# Fitting a minibinder to a TetR family regulator

A tyrosine sits on one of the target's helices, offering a broad aromatic ring for a binder to lean against. It belongs to a TetR family transcriptional regulator C-terminal domain-containing protein from Acanthopleuribacteraceae.

The target sequence, possibly a single domain: MKQDTKRLLLEKGLEILTRKGFNNTGIQEVLSAVGVPKGSFYHYFKSKEDFGLQVVDYYAQTSIDRMDRFMKDEAFPPLERLRRFFENAVKEMKENEFCGGCFIGNMSQEMGDLSESFEKKLERKWQASRSCIAHCLIAARQAGDLKLTCDADDLADFLLNAWQGALMRMKVTKSADPLELYLQIVFVDLLK

The starting 64-residue minibinder: GITIKELYYFSEGQGPFPAVDEAFDHAFNMDDLLDRFERVADDDGNDDDTRAVARALIYRIRNS

Structure prediction before any mutation:
């Protein structure tokens, strides 16, 4: 099946935006990577803002589906499902030489104060991710594997926030150390 | 109202203007594009033709 030009623009955009940020990326850079003229961009997207919002949608669909597959893998106890998700994320960061980090996290930091449309769309993505993790934490508690009594949604938010902090430090240490510390504290010390 | 696509084709028909092309390349949306064209038009470092095209684009945005 031929991959259409719009999908190529979204895929290449995701790659470049994750690395360079939204404001630091010109439309021409994305067009050159795909090999299309600027007039073609405005055939698919109303503006750079529209393009960025559609890249968020494109990424969110695949990332939520992937997270959901980990959280529903009944071959493993609930806390192991969660651990395996973050361990896989560490492996991916190593494969990317600790560059880029999390697209949604990066966009949240850059665009959250700059665009109400990005603010609202990114928050919806965070709420979906929180829900996936919270559901897994509830299952862990029901199985007797988690002793903490705090609200599952709040704990899921904390875990996501702490992961973003670890990724931030990873980008300037260029090492797995902040991510390994996250795994140690969360899965050995906190989620009991 | 007028779209960024329509503004781009108008600008393209006038010829290449690097400062205007830069505005299209980085502008976040129509409001940002307008702000950038205003800066191009107000910059005495830009030649007369460049500033004139920026003013024409501003006019089209404001009167569409």
């Amino acid at each position: 099946m031929k991959q259409d030009t719009k999908r190529l623009l979204l895929e290449k955009g995701l790659e470049i935006l994750t690395r360079k940020g939204f404001n630091n990326t010109g439309i021409q850079e994305v067009l050159s990577a795909v090999g299309v003229p600027k007039g073609s961009f405005y055939h698919y997207f109303k503006s750079k803002e529209d393009f960025g919002l559609q890249v968020v949608d494109y990424y969110a669909q695949t990332s939520i589906d992937r997270m959901d597959r980990f959280m529903k893998d009944e071959a493993f106890p609930p806390l192991e499902r969660l651990r395996r998700f973050f361990e896989n994320a560490v492996k991916e960061m190593k494969e990317n030489e600790f560059c880029g980090g999390c697209f949604i996290g990066n966009m949240s930091q850059e665009m959250g104060d700059l665009s109400e449309s990005f603010e609202k769309k990114l928050e919806r993505k965070w709420q979906a991710s929180r829900s996936c993790i919270a559901h897994c934490l509830i299952a862990a508690r029901q199985a007797g594997d988690l002793k903490l009594t705090c609200d599952a949604d709040d704990l899921a938010d904390f875990l996501l926030n702490a992961w973003q902090g670890a990724l931030m430090r990873m980008k300037v240490t260029k090492s797995a150390d902040p991510l390994e510390l996250y795994l140690q504290i969360v899965f050995v010390d906190l989620l009991k | 109202g007028i779209t960024i696509k329509e503004l781009y084709y108008f600008s393209e028909g006038q010829g290449p203007f690097p400062a205007v092309d830069e505005a299209f390349d980085h502008a976040f949306n129509m409001d940002d594009l307008l702000d950038r064209f205003e800066r191009v038009a107000d910059d005495d470092g830009n030649d007369d033709d460049t500033r004139a095209v920026a003013r024409a684009l501003i006019y089209r945005i404001r009167n569409s």

Every structure here is modelled, and every effect on binding is a computed judgment rather than a measurement.

That tyrosine, target Tyr42, meets the binder's first helix. The binder's second helix lies beside target Gly26, Ile27 and Gln28, and the following loop reaches target Phe22 and Glu49. All mutations are in the binder, each variant building on the best design so far.

## The loop and the helices before it

Q: Phenylalanine 28 to alanine removes a loop ring that touches target Phe22, Glu49, Met111, Ser115 and Phe118. Is predicted binding stronger or weaker?

A: Much weaker, with no reliable placement on the target. In these starting surroundings, the loop probably depends on the ring's largely hydrophobic contacts.

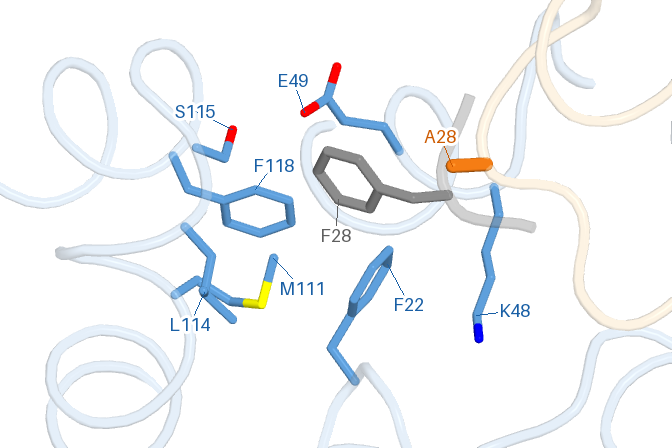
Phenylalanine 28 (gray) to alanine (orange), with target residues including Phe22, Met111 and Phe118 in blue. Each close-up shows one of several predicted models, with close polar atoms joined by dashes; a bond that most other predictions lack is treated as absent in the text.

Q: Isoleucine 4 to tyrosine, aspartate 25 to glutamate, alanine 27 to glutamate and phenylalanine 28 to valine come together. Binder Ile4 touches target Tyr42 and Ser47, Asp25 hydrogen-bonds to the backbone of target Ile27 and Gln28, and Ala27 grazes target Lys48. Does predicted affinity improve?

A: No, it is far poorer. The binding arrangement becomes uncertain, and no single mutation can be blamed.

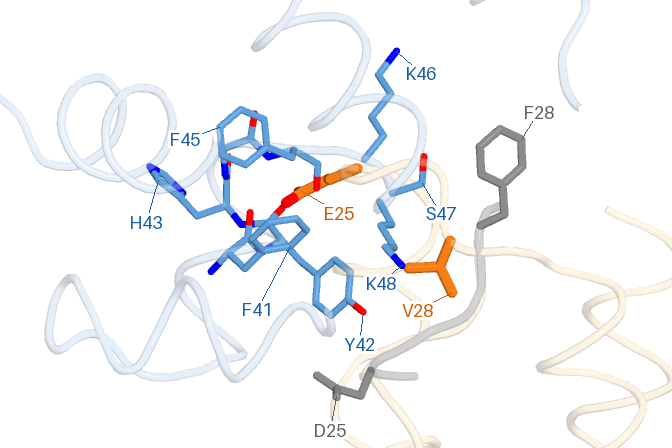
Phenylalanine 28 to valine and aspartate 25 to glutamate, overlaid on the earlier pose, with target Tyr42 and Lys48.

Q: Tyrosine 9 to glutamine changes a residue brushing target Gly39, while aspartate 25 to glutamine changes the partner of target Ile27 and Gln28. Does this variant at least match the start?

A: No, it is predicted to fall short. Binder Gln9 makes no lasting contact, while Gln25 keeps the hydrogen bonds. Losing a negative charge near backbone amides may matter.

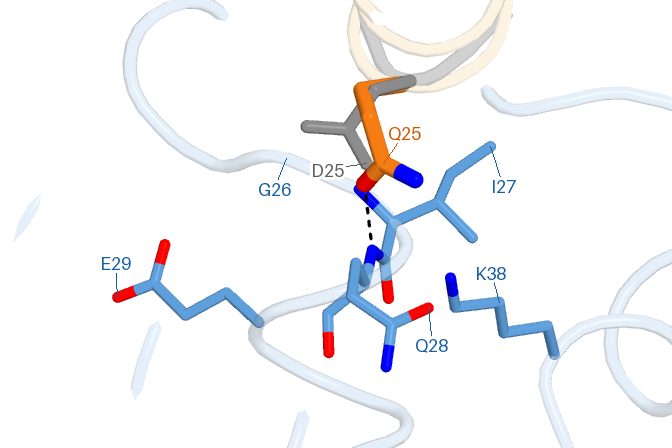
Aspartate 25 to glutamine, with target Gly26, Ile27 and Gln28.

Q: Tyrosine 8 to histidine swaps a ring resting on target Lys38 and Tyr42, alongside aspartate 25 to serine. Does the pair qualify as an improvement?

A: It doesn't; predicted binding goes down. Binder His8 keeps those partners, and Ser25 keeps the hydrogen bonds but loses the packing on target Gly26 and Gln28. Binder His26 settles onto target Gly26, while Asn29 loosens against target Glu49. A less snug fit may be responsible.

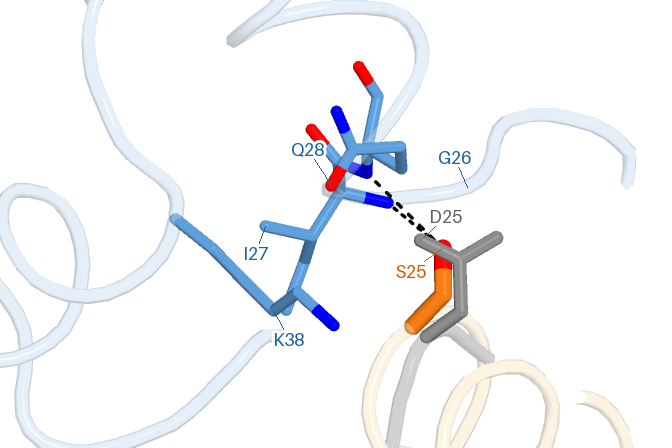
Aspartate 25 to serine, with target Gly26, Ile27 and Gln28.

Q: Phenylalanine 17 to glutamine alters a residue without steady target contact, and phenylalanine 28 to aspartate replaces the ring beside target Met111. Stronger or weaker?

A: Weaker, by prediction. Binder Asp28 retains target Phe22 and a backbone bond to Glu49 but loses the remaining packing, and binder Asn29 releases target Glu49. A charge probably suits this greasy patch poorly.

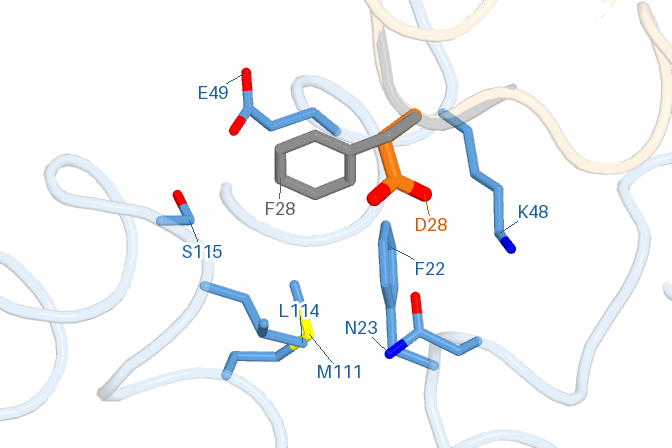
Phenylalanine 28 to aspartate, with target Phe22, Glu49 and Met111.

## The helices facing target Tyr42 and Gly26

Q: Take tyrosine 8 to phenylalanine, aspartate 25 to alanine, histidine 26 to lysine and alanine 27 to valine. Binder His26 only skims target Asn23, Thr25, Gly26 and Lys48. Is modelled affinity better?

A: No, far poorer, with no dependable docking. Alanine's inability to form aspartate's side-chain hydrogen bonds may contribute.

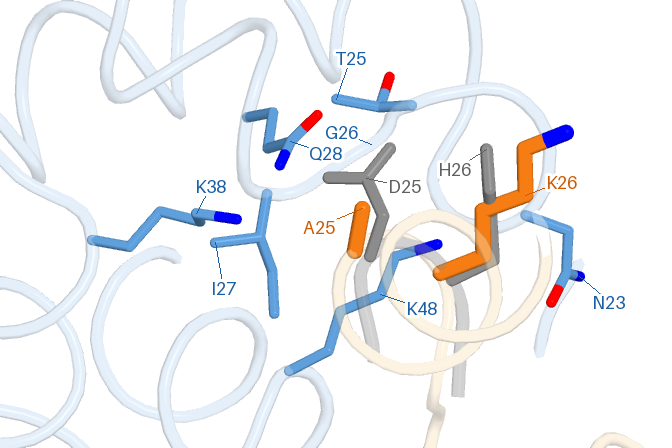
Aspartate 25 to alanine and histidine 26 to lysine, with target Gly26, Ile27 and Lys48.

Q: Next come tyrosine 8 to methionine, phenylalanine 24 to tyrosine, aspartate 25 to glutamate and phenylalanine 28 to tyrosine. Binder Phe24 hydrogen-bonds through its backbone to target Tyr42. Does predicted binding hold up?

A: No, it falls far short. Without a trustworthy complex, contacts cannot explain why.

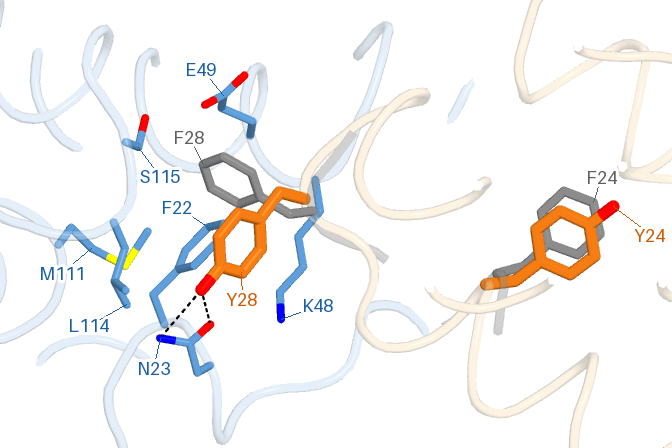
Phenylalanines 28 and 24 to tyrosine, with target Phe22, Glu49 and Met111.

Q: Lysine 5 to valine shortens a side chain lying against target Tyr42. Does it count as a gain?

A: It doesn't; predicted binding drops steeply and the placement is unclear. Lysine's long, flexible stem may cover the ring in a way valine cannot.

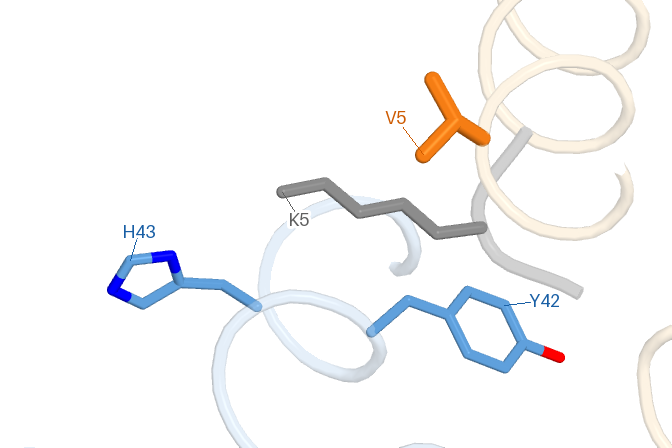
Lysine 5 to valine, overlaid on the earlier pose, with target Tyr42 and His43.

Q: Phenylalanine 24 to glutamine changes the residue whose backbone bonds to target Tyr42. Stronger or weaker?

A: Much weaker in the model, with no settled fit. Glutamine has the same backbone, so the ring may help shape or position this helix.

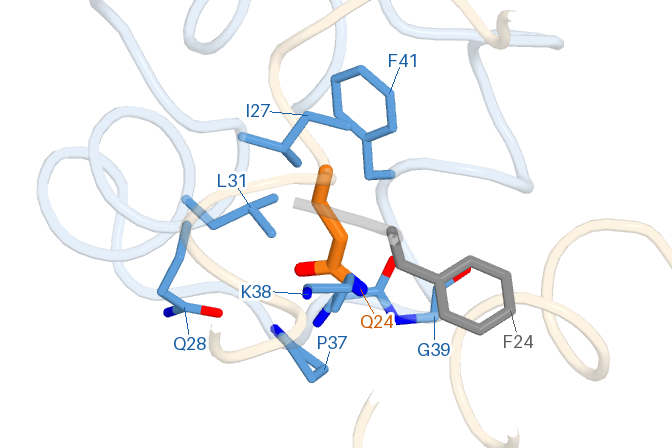
Phenylalanine 24 to glutamine, overlaid on the earlier pose, with target Ile27, Lys38 and Phe41.

Q: Tyrosine 8 to valine, aspartate 25 to glutamine, histidine 26 to threonine and phenylalanine 28 to arginine span contacts with target Tyr42, Gly26 and Phe22. Is affinity expected to improve?

A: No, it is predicted to be far poorer. No convincing complex emerges, leaving the cause open.

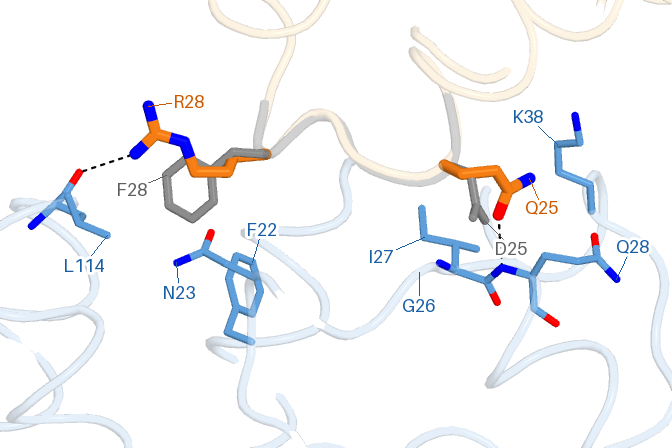
Phenylalanine 28 to arginine and aspartate 25 to glutamine, with target Phe22, Ile27 and Gln28.

Q: Phenylalanine 24 to histidine and aspartate 25 to glutamate alter neighbours bonded to target Tyr42, Ile27 and Gln28. Does this variant keep pace with the start?

A: No, computed binding falls far short, and its position is unresolved. A more polar ring, a longer acid, or both could be responsible.

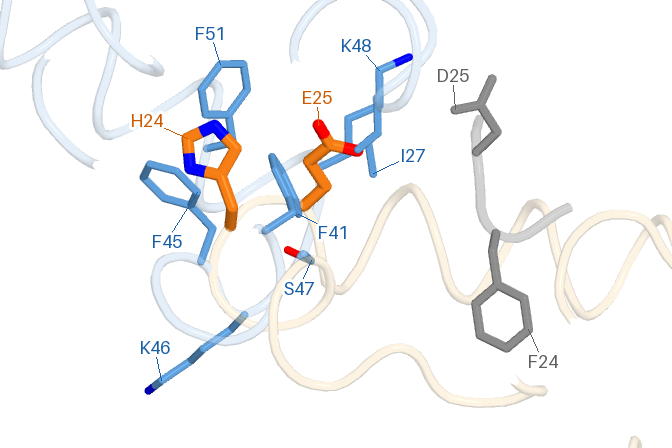
Aspartate 25 to glutamate and phenylalanine 24 to histidine, overlaid on the earlier pose, with target Ile27, Phe41 and Lys48.

## Around and across the contact face

Q: Proline 16 to valine, in a loop, and threonine 50 to alanine, in the fourth helix, replace residues lacking steady target contact. Do they qualify as an improvement?

A: They do; predicted binding goes up, and both carry forward. Neither new residue engages the target, so direct contacts don't explain the gain.

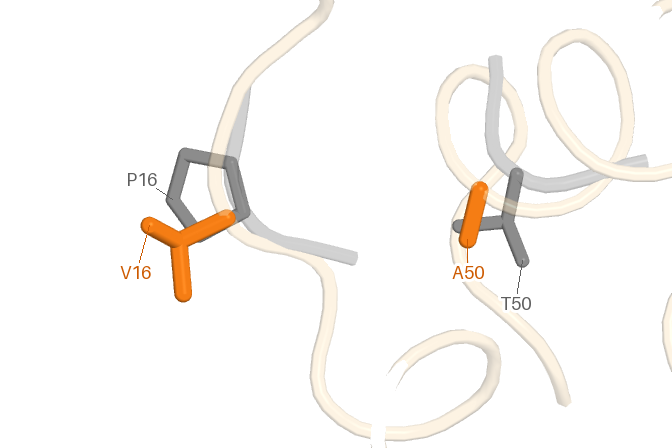
Proline 16 to valine and threonine 50 to alanine, with no target residue close enough to draw.

Q: Consider isoleucine 4 to valine, lysine 5 to alanine, aspartate 21 to glutamate and alanine 27 to glycine. The first two positions touch target Tyr42, and binder Asp21's backbone bonds to target Lys38. Stronger or weaker than the best design so far?

A: Much weaker by prediction, with no clear docking. Thinner packing around target Tyr42 is one possible cause.

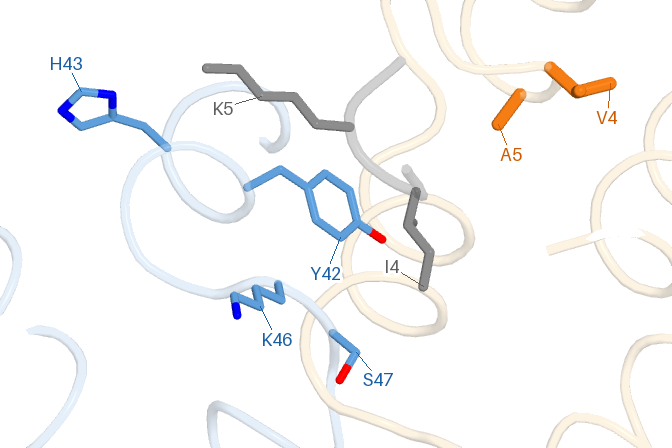
Isoleucine 4 to valine and lysine 5 to alanine, overlaid on the earlier pose, with target Tyr42 and Ser47.

Q: Histidine 26 to arginine replaces a ring now resting on target Gly26. Is predicted affinity better?

A: No, about equal, so histidine stays. Arginine keeps that contact and hydrogen-bonds to target Asn24's backbone. However, binder Phe24 loses its bond to target Tyr42, and Asp25 its packing on target Gln28, perhaps cancelling the benefit.

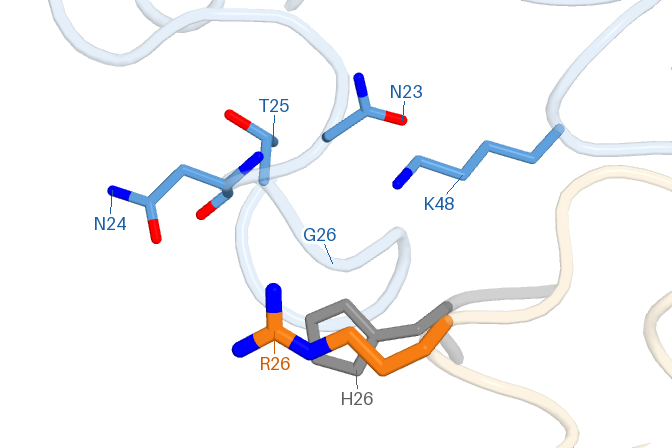
Histidine 26 to arginine, with target Asn24 and Gly26.

Q: Histidine 26 to arginine and phenylalanine 28 to alanine, beside target Gly26 and Phe22, join phenylalanine 17 to alanine and aspartate 31 to serine, at positions without steady contacts. Does this match the best design so far?

A: Yes, and it surpasses it in predicted binding, so all four carry forward. Binder Arg26 makes the same trade as before and adds a backbone bond to target Lys48. Binder Ala28 gives up much of the ring's packing, but retains target Phe22 and the Glu49 bond, and its backbone now bonds to target Ser47. Since this alanine alone hurts the starting design, its effect apparently depends on the surrounding mutations.

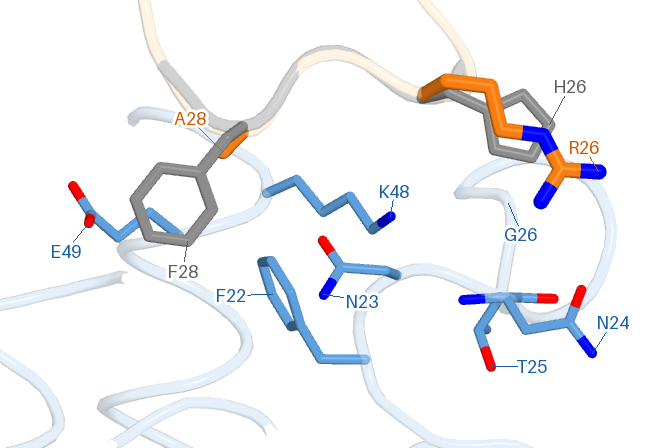
Phenylalanine 28 to alanine and histidine 26 to arginine, with target Phe22, Asn24, Lys48 and Glu49.

## From target Tyr42 to the neighbouring loops

Q: Lysine 5 to phenylalanine replaces the chain lying on target Tyr42. Does it earn a place?

A: It doesn't; predicted binding plunges, with no credible placement. As with valine, hydrophobicity seems no substitute for lysine's flexibility or charge.

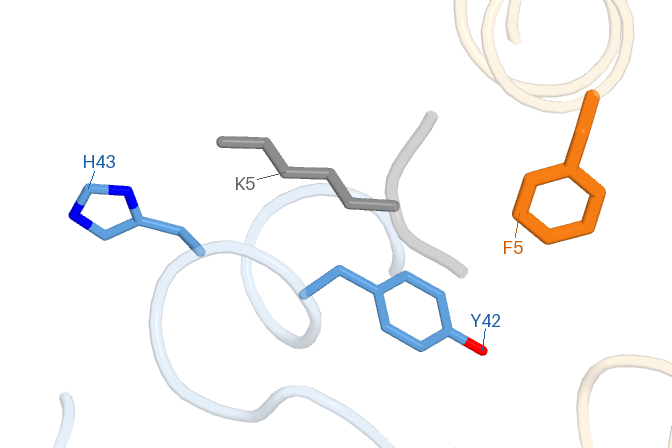
Lysine 5 to phenylalanine, overlaid on the earlier pose, with target Tyr42 and His43.

Q: Tyrosine 8 to aspartate, aspartate 25 to glutamate, alanine 28 to glycine and asparagine 29 to tyrosine change partners of target Tyr42, Ile27, Phe22 and Glu49, respectively. Stronger or weaker?

A: Predicted binding is much weaker. The complex is too uncertain to single out a cause.

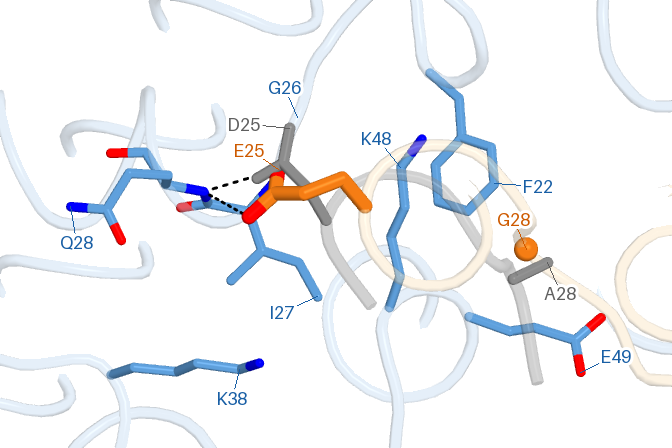
Aspartate 25 to glutamate and alanine 28 to glycine, with target Phe22, Ile27 and Glu49.

Q: Arginine 26 to phenylalanine replaces the side chain touching target Gly26 and bonding to target Asn24. Does modelled affinity improve?

A: Yes, and the mutation is kept. The Asn24 bond disappears, but the ring covers target Thr25 and Gly26, and the backbone bond to target Lys48 remains. Binder Asp25 also nestles against target Ile27 and Gln28. A broad, flat ring probably suits the backbone that glycine leaves exposed.

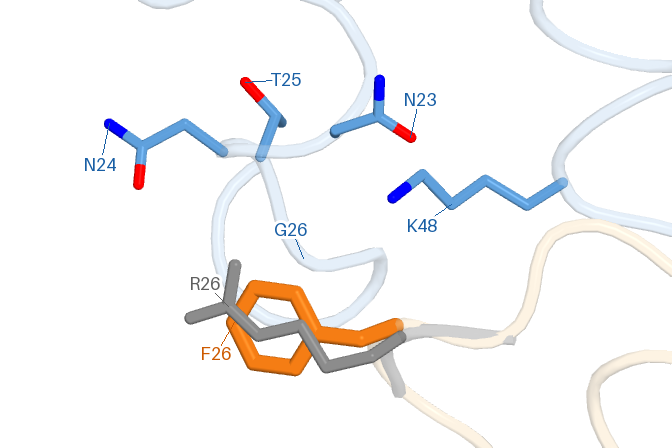
Arginine 26 to phenylalanine, with target Asn24, Thr25, Gly26 and Lys48.

## The whole interface

This last variant is the best overall, predicted to bind far better than the start. It carries Val16, Ala17, Phe26, Ala28, Ser31 and Ala50.

Its sequence: GITIKELYYFSEGQGVAPAVDEAFDFAANMSDLLDRFERVADDDGNDDDARAVARALIYRIRNS

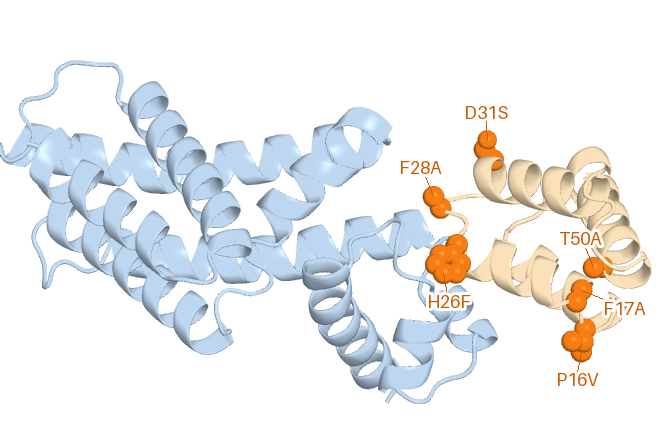
The final complex, with the target pale blue, the binder pale orange and side chains changed from the start as orange spheres.

Against target Tyr42, the predictions favor binder Ile4, Lys5 and Tyr8. The evidence is clearest for lysine, which neither valine nor phenylalanine can replace. In the second helix, they favor Phe24 over polar glutamine, a hydrophobic ring at position 26, and the short acid Asp25 against the backbone of target Ile27 and Gln28. Every variant replacing that aspartate fares worse, though none changes it alone.

Binder Asp21's backbone bond to target Lys38 and Asn29's bond to target Glu49 complete the edges. At binder position 28, the predictions favor a nonpolar contact with target Phe22: phenylalanine at the start, or alanine amid the later mutations. They argue against putting a charge there, or trimming that ring with no other change.